# Fitting a minibinder to carbamoyl-phosphate synthase

A phenylalanine sits among leucines and a valine on the small chain of carbamoyl-phosphate synthase from Desulfovibrionaceae, forming an oily patch bordered by glutamates. This is the target site for a 94-residue minibinder. All structures and binding effects here are computed, not measured.

Target sequence: MAADERAELQSLSRDELLDVFEGGLFELVTEGKEYSDLLEMTLALGIKSFMRDKLAGLDSEELIEMFLDSERVVVELVDYAAEQGLLDEE

Starting binder: MLKLIKVLYRLAKIVRKRGGRNGYRRLLIFVLGVIDKAKKNADDPLIRRVLKRLKKIRKSIVEILNNPNMSEEEAKKIMDKILEELAEIIKELE

Co-folded model of the target and the binder:
Amino acid sequence: MAADERAELQSLSRDELLDVFEGGLFELVTEGKEYSDLLEMTLALGIKSFMRDKLAGLDSEELIEMFLDSERVVVELVDYAAEQGLLDEE
Amino acid sequence: MLKLIKVLYRLAKIVRKRGGRNGYRRLLIFVLGVIDKAKKNADDPLIRRVLKRLKKIRKSIVEILNNPNMSEEEAKKIMDKILEELAEIIKELE
Repeated sequence: MAADERAELQSLSRDELLDVFEGGLFELVTEGKEYSDLLEMTLALGIKSFMRDKLAGLDSEELIEMFLDSERVVVELVDYAAEQGLLDEE
Repeated sequence: MLKLIKVLYRLAKIVRKRGGRNGYRRLLIFVLGVIDKAKKNADDPLIRRVLKRLKKIRKSIVEILNNPNMSEEEAKKIMDKILEELAEIIKELE
């Protein structure tokens, strides 16, 4: 079922996969909001750092698997953002 | 940018054919990743136009996900429009 999606994702380099997945998760959580307050920017950077910690050590195959099972990662990210107070500013 | 949008187009074709909420959710995450990359290059007027079109595509996918009672036929019609939009973006970037 996911084999076709896997094949398409395999056409991307590791760096491309990391970039699009990290960016996609960030946009999902922040809903495209720009943060101008220093405190809000620090919290947003903390969310970005959290995502990078989750993803940066993974090879292409691991990134693809995590993308294909991304619902769990989204829940973890939303929980982290809520704990940091970022989502209350929407 | 062109490479990512071509992959997005092919992923959208797969999701249109298969359906399923998890497929639409994964497609949304990928579109958001392309949007993030486009924002970082928005000093280019061409990329700014592409960004605007990608945001329309995002809105359409969100509509599918926010409407769990939507028929598969309705979702496929929306996906057909997304595929047309992506094909046009690819032509513009070539």

The binder's first helix lies along target residues from Met1 to Glu16, while its second crosses target Phe67 and reaches Glu27. Each mutant is built from, and compared with, the best design so far, called the template.

## 1. V15Y, R18Y, K37I, K39Y

What V15Y, R18Y, K37I and K39Y produce is much weaker predicted binding. In the template, binder Arg18, Lys37 and Lys39 form salt bridges with target Glu5, Asp19 and Glu27, while binder Val15 grazes Glu5. The mutant cannot be placed reliably, plausibly because it sheds positive charges facing an acidic surface.

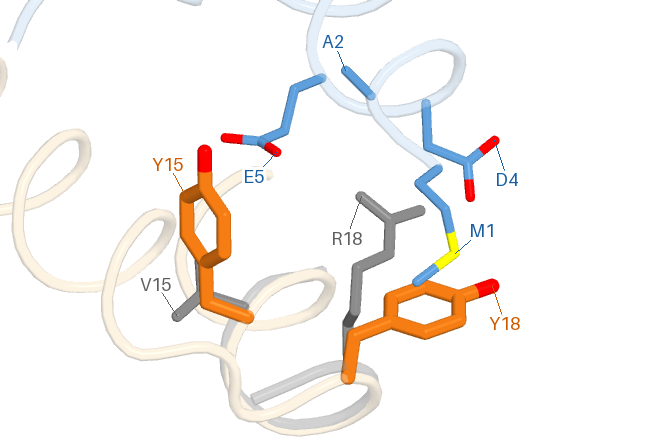
R18Y and V15Y overlaid on the template's pose, with old side chains gray, new ones orange, and target Met1, Asp4 and Glu5 blue. Only one of the repeated predictions is pictured each time, with dashes for its possible hydrogen bonds; the text goes by what most predictions agree on, which may be fewer bonds.

## 2. G23P, L32G, E85I

Per the model, G23P, L32G and E85I probably lower affinity sharply. Glycine removes the side chain that binder Leu32, in helix 2, rests against target Gly24, Glu27 and Leu28. Binder Gly23 and Glu85 have no lasting target contacts to lose. No dependable complex emerges, so the cause stays open.

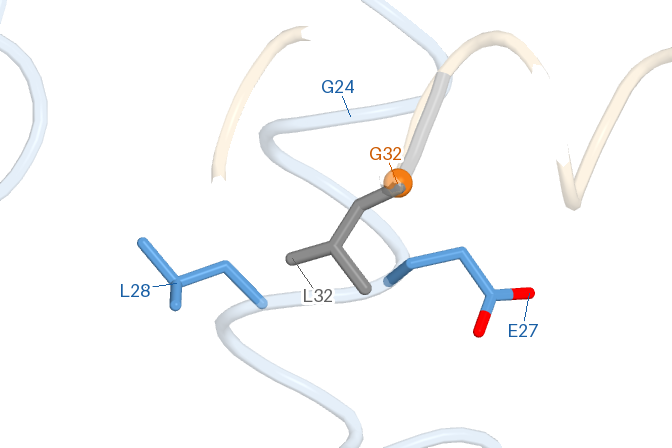
L32G overlaid on the template's pose, beside target Gly24, Glu27 and Leu28.

## 3. G23P, L32G, D36Y

The binder receives G23P, L32G and D36Y, and the predicted outcome is an improvement. Binder Asp36 sits near the like charge of target Glu27. Tyrosine removes that charge and lays its ring against target Gly23 and Phe26. Binder Pro23 and Gly32 touch the target only lightly.

Mutant 2 shares those last two residues, so the difference lies in adding D36Y, omitting E85I, or both. This becomes the template.

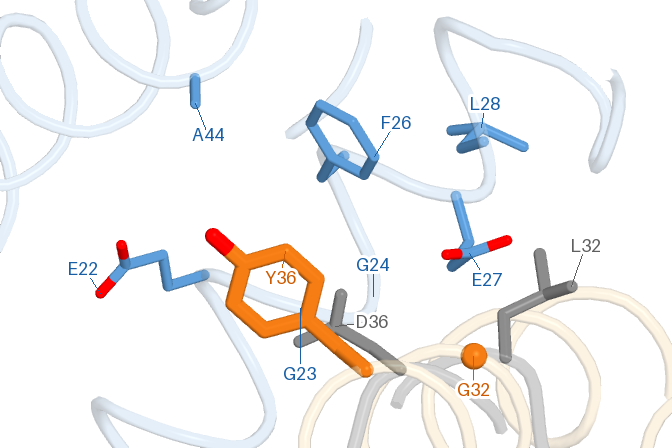
D36Y and L32G with target Gly23, Gly24, Phe26 and Glu27.

## 4. L28Q, V31A, K55L

Set against the template, L28Q, V31A and K55L give roughly equivalent predicted binding. Binder position 28 only brushes target Leu28, whether it holds leucine or glutamine, and positions 31 and 55 make no persistent contact. Little changes at the interface, and the template stays.

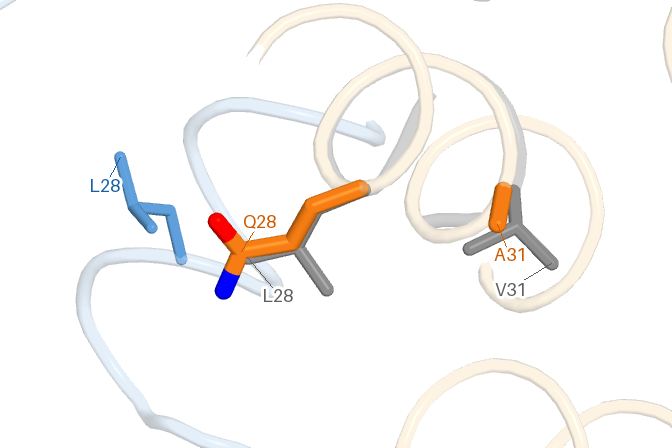
L28Q and V31A with target Leu28.

## 5. K3E, R26K, G33P, I35L

For binding, K3E, R26K, G33P and I35L are predicted to be strongly detrimental. The mutant finds no reliable placement, and there are several suspects. K3E reverses a charge paired with target Glu16. R26K shortens a side chain that bridges to target Glu5 and hydrogen-bonds to the Leu68 backbone. Proline at 33 may kink helix 2, while I35L reshapes a contact with target Glu27.

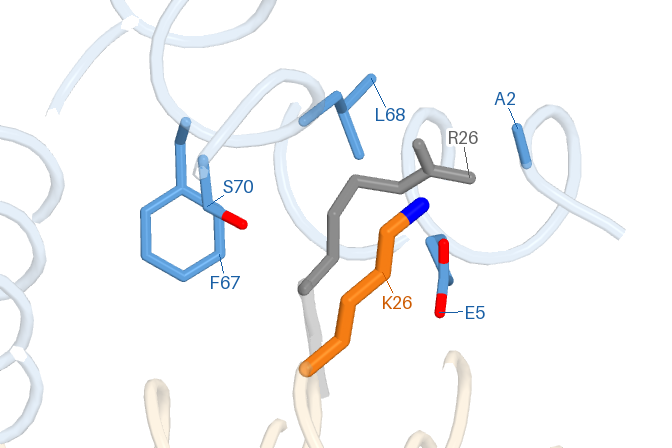
R26K with target Glu5, Phe67 and Leu68.

## 6. P23G, N66K, E84K, E94Q

If P23G, N66K, E84K and E94Q are introduced, the expected verdict is essentially no change. Restoring binder Gly23 gives up only a faint touch on target Glu5, suggesting that the proline is dispensable. The other substitutions make the binder more positive, but at positions without steady target contact. None is kept.

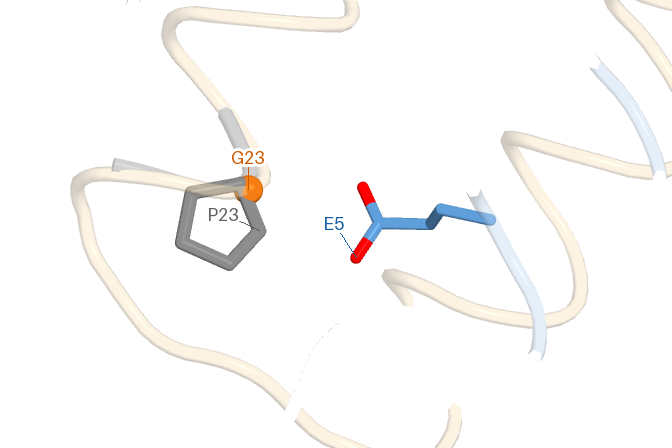
P23G with target Glu5.

## 7. R18Y, R26I, G33L, I35H

R18Y, R26I, G33L and I35H produce far weaker modelled binding. Both binder arginines pair with target Glu5 in the template, and neither replacement is charged. Leucine at 33 may crowd target Val20, Gly23 and Gly24, and histidine replaces an isoleucine lying against target Glu27. Without a trustworthy mutant complex, these explanations remain inferences.

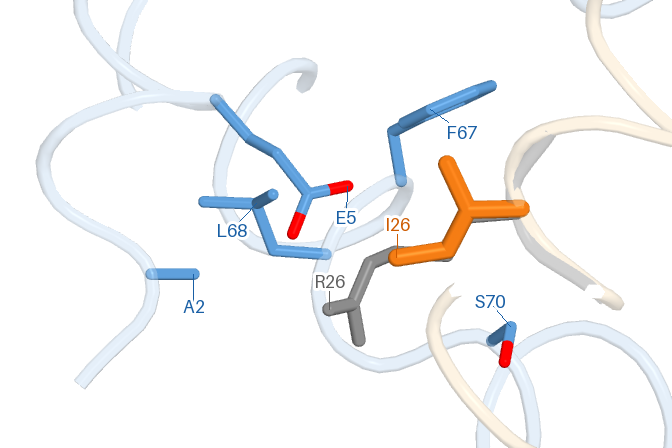
R26I overlaid on the template's pose, beside target Glu5, Phe67 and Leu68.

## 8. N22H, R26I, Y36F, R58V

According to the model, N22H, R26I, Y36F and R58V probably cut affinity severely. Binder Ile26 still lies against target Phe67 and Leu68 but cannot make arginine's salt bridge or hydrogen bond. Binder Phe36 shifts away from target Phe26, and R58V loses a hydrogen bond to the target Glu27 backbone. Binder His22 picks up a bond to the Leu68 backbone, apparently too little to compensate.

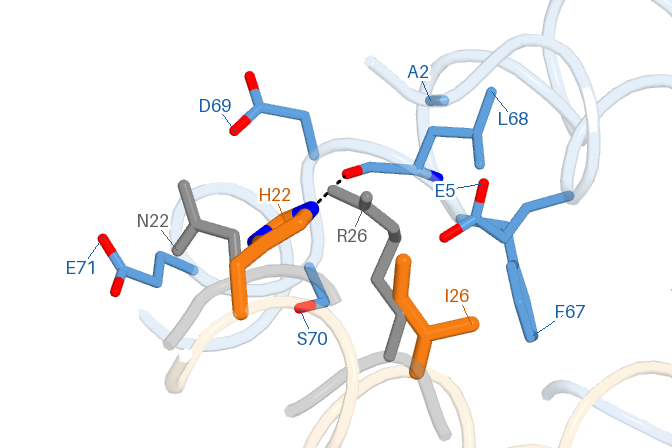
R26I and N22H with target Glu5, Phe67, Leu68 and Asp69.

## 9. R18T, R26Y, I29N

The binder takes on R18T, R26Y and I29N, and the computed outcome is a decline. Both salt bridges to target Glu5 disappear, although binder Tyr26 hydrogen-bonds to it and still covers Phe67 and Leu68. Binder Asn29 loses isoleucine's contact with target Gly24 and puts a polar amide against Phe67, probably a poor match for that ring.

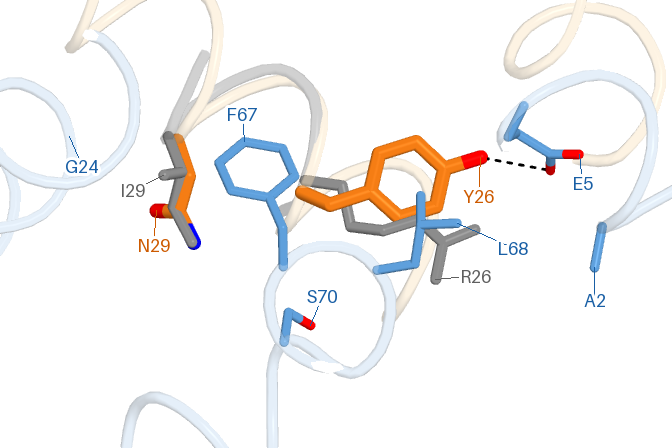
R26Y and I29N with target Glu5, Gly24, Phe67 and Leu68.

## 10. L4W, R26I, R58K

Compared with the template, L4W, R26I and R58K give much weaker predicted binding. Binder Ile26 again keeps the nonpolar contacts while losing the polar ones. The bulky binder Trp4 meets target Glu16 and Val20 instead of Leu12 and Val20, and binder Lys58 trades a backbone hydrogen bond for a salt bridge with target Glu27. R26I is a recurring suspect, though not isolated here.

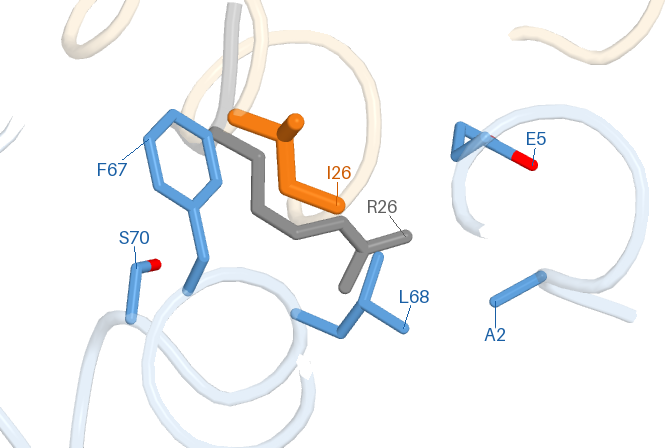
R26I with target Glu5, Phe67 and Leu68.

## 11. N22W, F30L, G33Y

N22W, F30L and G33Y are computed to be highly detrimental to binding. In the template, binder Phe30 nestles among target Leu9, Leu12, Val20 and Phe67, a space leucine may underfill. Tyrosine at 33 adds bulk where the helices pass closely, as tryptophan at 22 does near target Glu71. The model settles on no convincing arrangement.

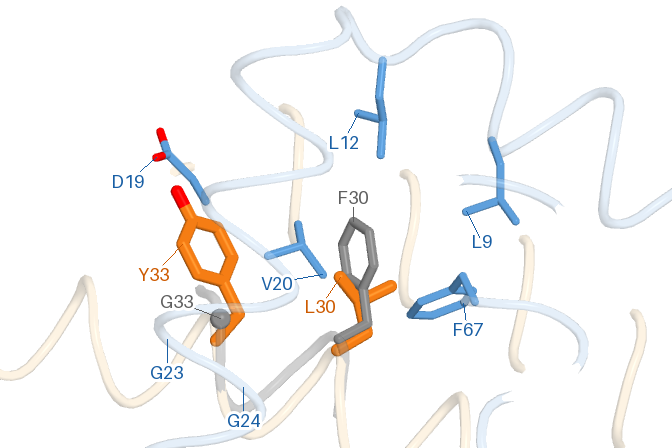
F30L and G33Y with target Leu9, Leu12, Val20, Gly23 and Phe67.

## 12. L4E, N22P, L28Q, I57V

With L4E, N22P, L28Q and I57V introduced, the predicted verdict is improvement. Binder Pro22 rests against target Glu71, which asparagine only grazed, and proline often suits the start of a helix. Binder Val7 regains contact with target Leu12, while Gln28 and Val57 contribute little directly.

Yet binder Glu4 gives up leucine's oily contacts and sits near the like-charged target Glu16, and binder Arg25 loses its salt bridge to Glu71. The contacts do not fully explain the gain. All four substitutions enter the template.

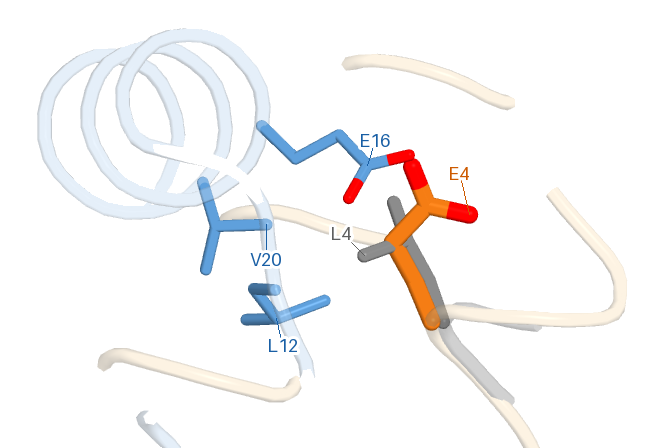
L4E with target Leu12, Glu16 and Val20.

## 13. K3R, E4D, K39E

What K3R, E4D and K39E yield is far weaker computed binding. Binder Arg3 preserves lysine's bonds to target Ser11 and Glu16 but not its packing, and binder Asp4 makes no stable contact. K39E turns a salt bridge with target Glu27 into a meeting of negative charges, a likely contributor to the loss.

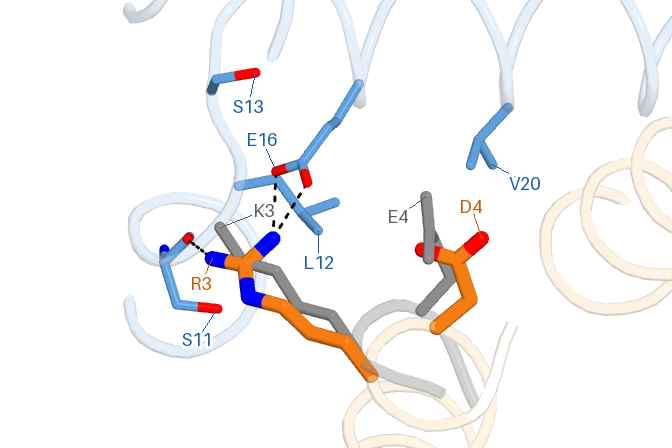
K3R and E4D with target Ser11, Leu12 and Glu16.

## 14. R18Q, R21Q, R26H, F30A

Per the model, R18Q, R21Q, R26H and F30A probably reduce affinity greatly. Binder Ala30 hardly reaches the hydrophobic cluster that phenylalanine fills. Binder His26 hydrogen-bonds to target Glu5 and Leu68 but lacks the salt bridge. R18Q loses another bridge, to target Asp4 in this template, and R21Q drops a light touch on target Glu71.

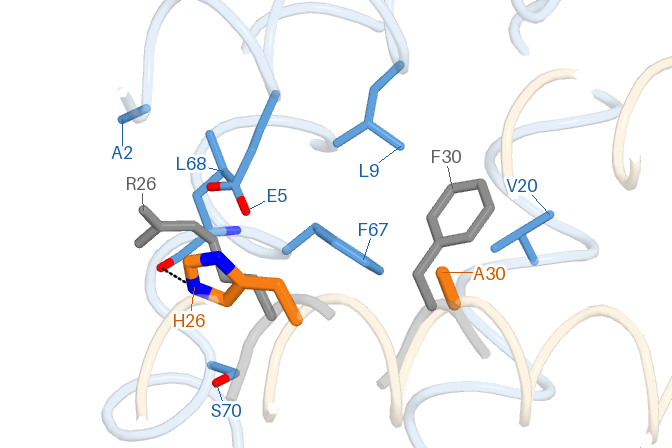
R26H and F30A with target Glu5, Leu9, Val20, Phe67 and Leu68.

## 15. R10K, P23N, K39R

The substitutions R10K, P23N and K39R are made, and the predicted outcome is a steep decline. Binder Lys10 still touches target Glu8 but loses the salt bridge, while binder Asn23, like proline, only skims target Glu5. Binder Arg39 keeps the bridge to target Glu27 and adds one to Glu40. These modest changes do not readily explain so large a drop.

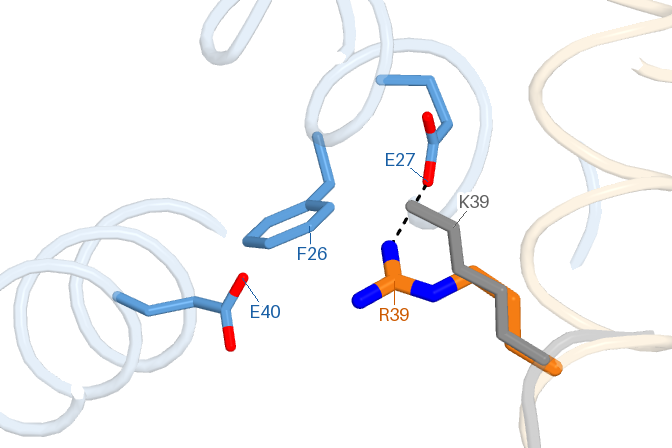
K39R with target Phe26, Glu27 and Glu40.

## 16. R18E, D44N, K77R

Next to the template, R18E, D44N and K77R come out about equivalent in modelled binding. Binder Glu18 loses the bridge to target Asp4 and approaches the like-charged Glu5, but still leans on Met1. Perhaps this end of the target is flexible enough to accommodate the reversal. Binder positions 44 and 77 stay off the interface, and the template is retained.

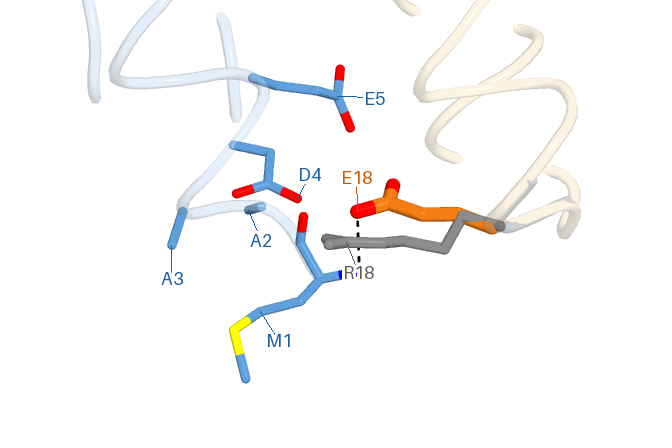
R18E with target Met1, Asp4 and Glu5.

## 17. R10I, R21Q, R26P

For binding, R10I, R21Q and R26P are expected to be very detrimental. Binder Ile10 lies against target Glu5, Glu8 and Leu9 but cannot form a salt bridge, and binder Gln21 loses touch with target Glu71. Binder Pro26 forfeits the bonds to Glu5 and Leu68 and may distort helix 2. The binder also shifts on the target.

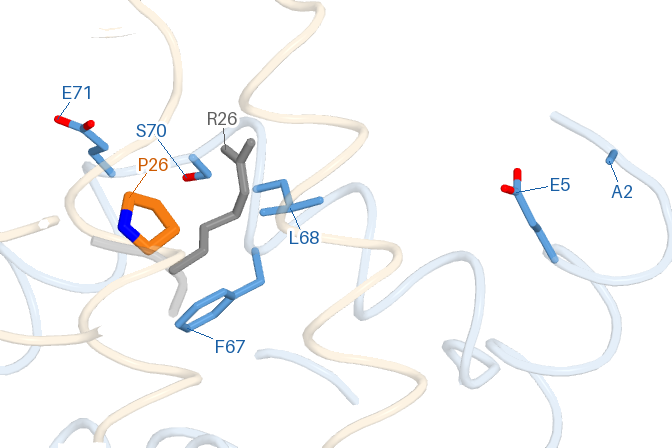
R26P with target Glu5, Phe67, Leu68 and Glu71.

## What this target wants

The best design is mutant 12, which carries L4E, N22P, G23P, L28Q, L32G, D36Y and I57V. It is predicted to bind far better than the starting binder, with a confidently modelled interface.

Final binder: MLKEIKVLYRLAKIVRKRGGRPPYRRLQIFVGGVIYKAKKNADDPLIRRVLKRLKKVRKSIVEILNNPNMSEEEAKKIMDKILEELAEIIKELE

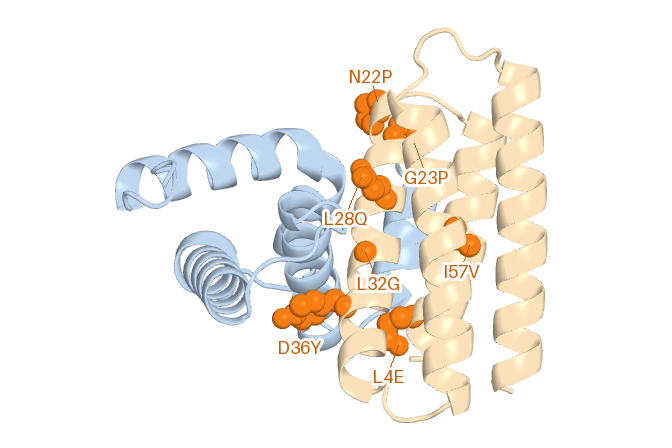
The final complex, with the target pale blue, the binder pale orange, and side chains that differ from the start as orange spheres.

The predictions favor a hydrophobic center on helix 2: binder Ile29 and Phe30 against target Phe67 and its neighbors, with Tyr36 reaching target Phe26. They also favor arginine at binder position 26, which combines packing, a salt bridge and a backbone hydrogen bond. Every mutant replacing it fares worse, though none changes it alone.

Around that center, the favored designs keep binder Lys3, Arg10 and Lys39 opposite target Glu16, Glu8 and Glu27, with nonpolar Val7, Leu11 and Ile14 lining binder helix 1. Proline fits at binder position 22, while position 18 tolerates a charge reversal and position 28 a polar side chain.

The predictions argue against shrinking binder Phe30, placing acidic residues beside target Glu27, and putting proline or bulk at binder Gly33. Since the substitutions come in groups, each of these preferences is an inference from the overall pattern.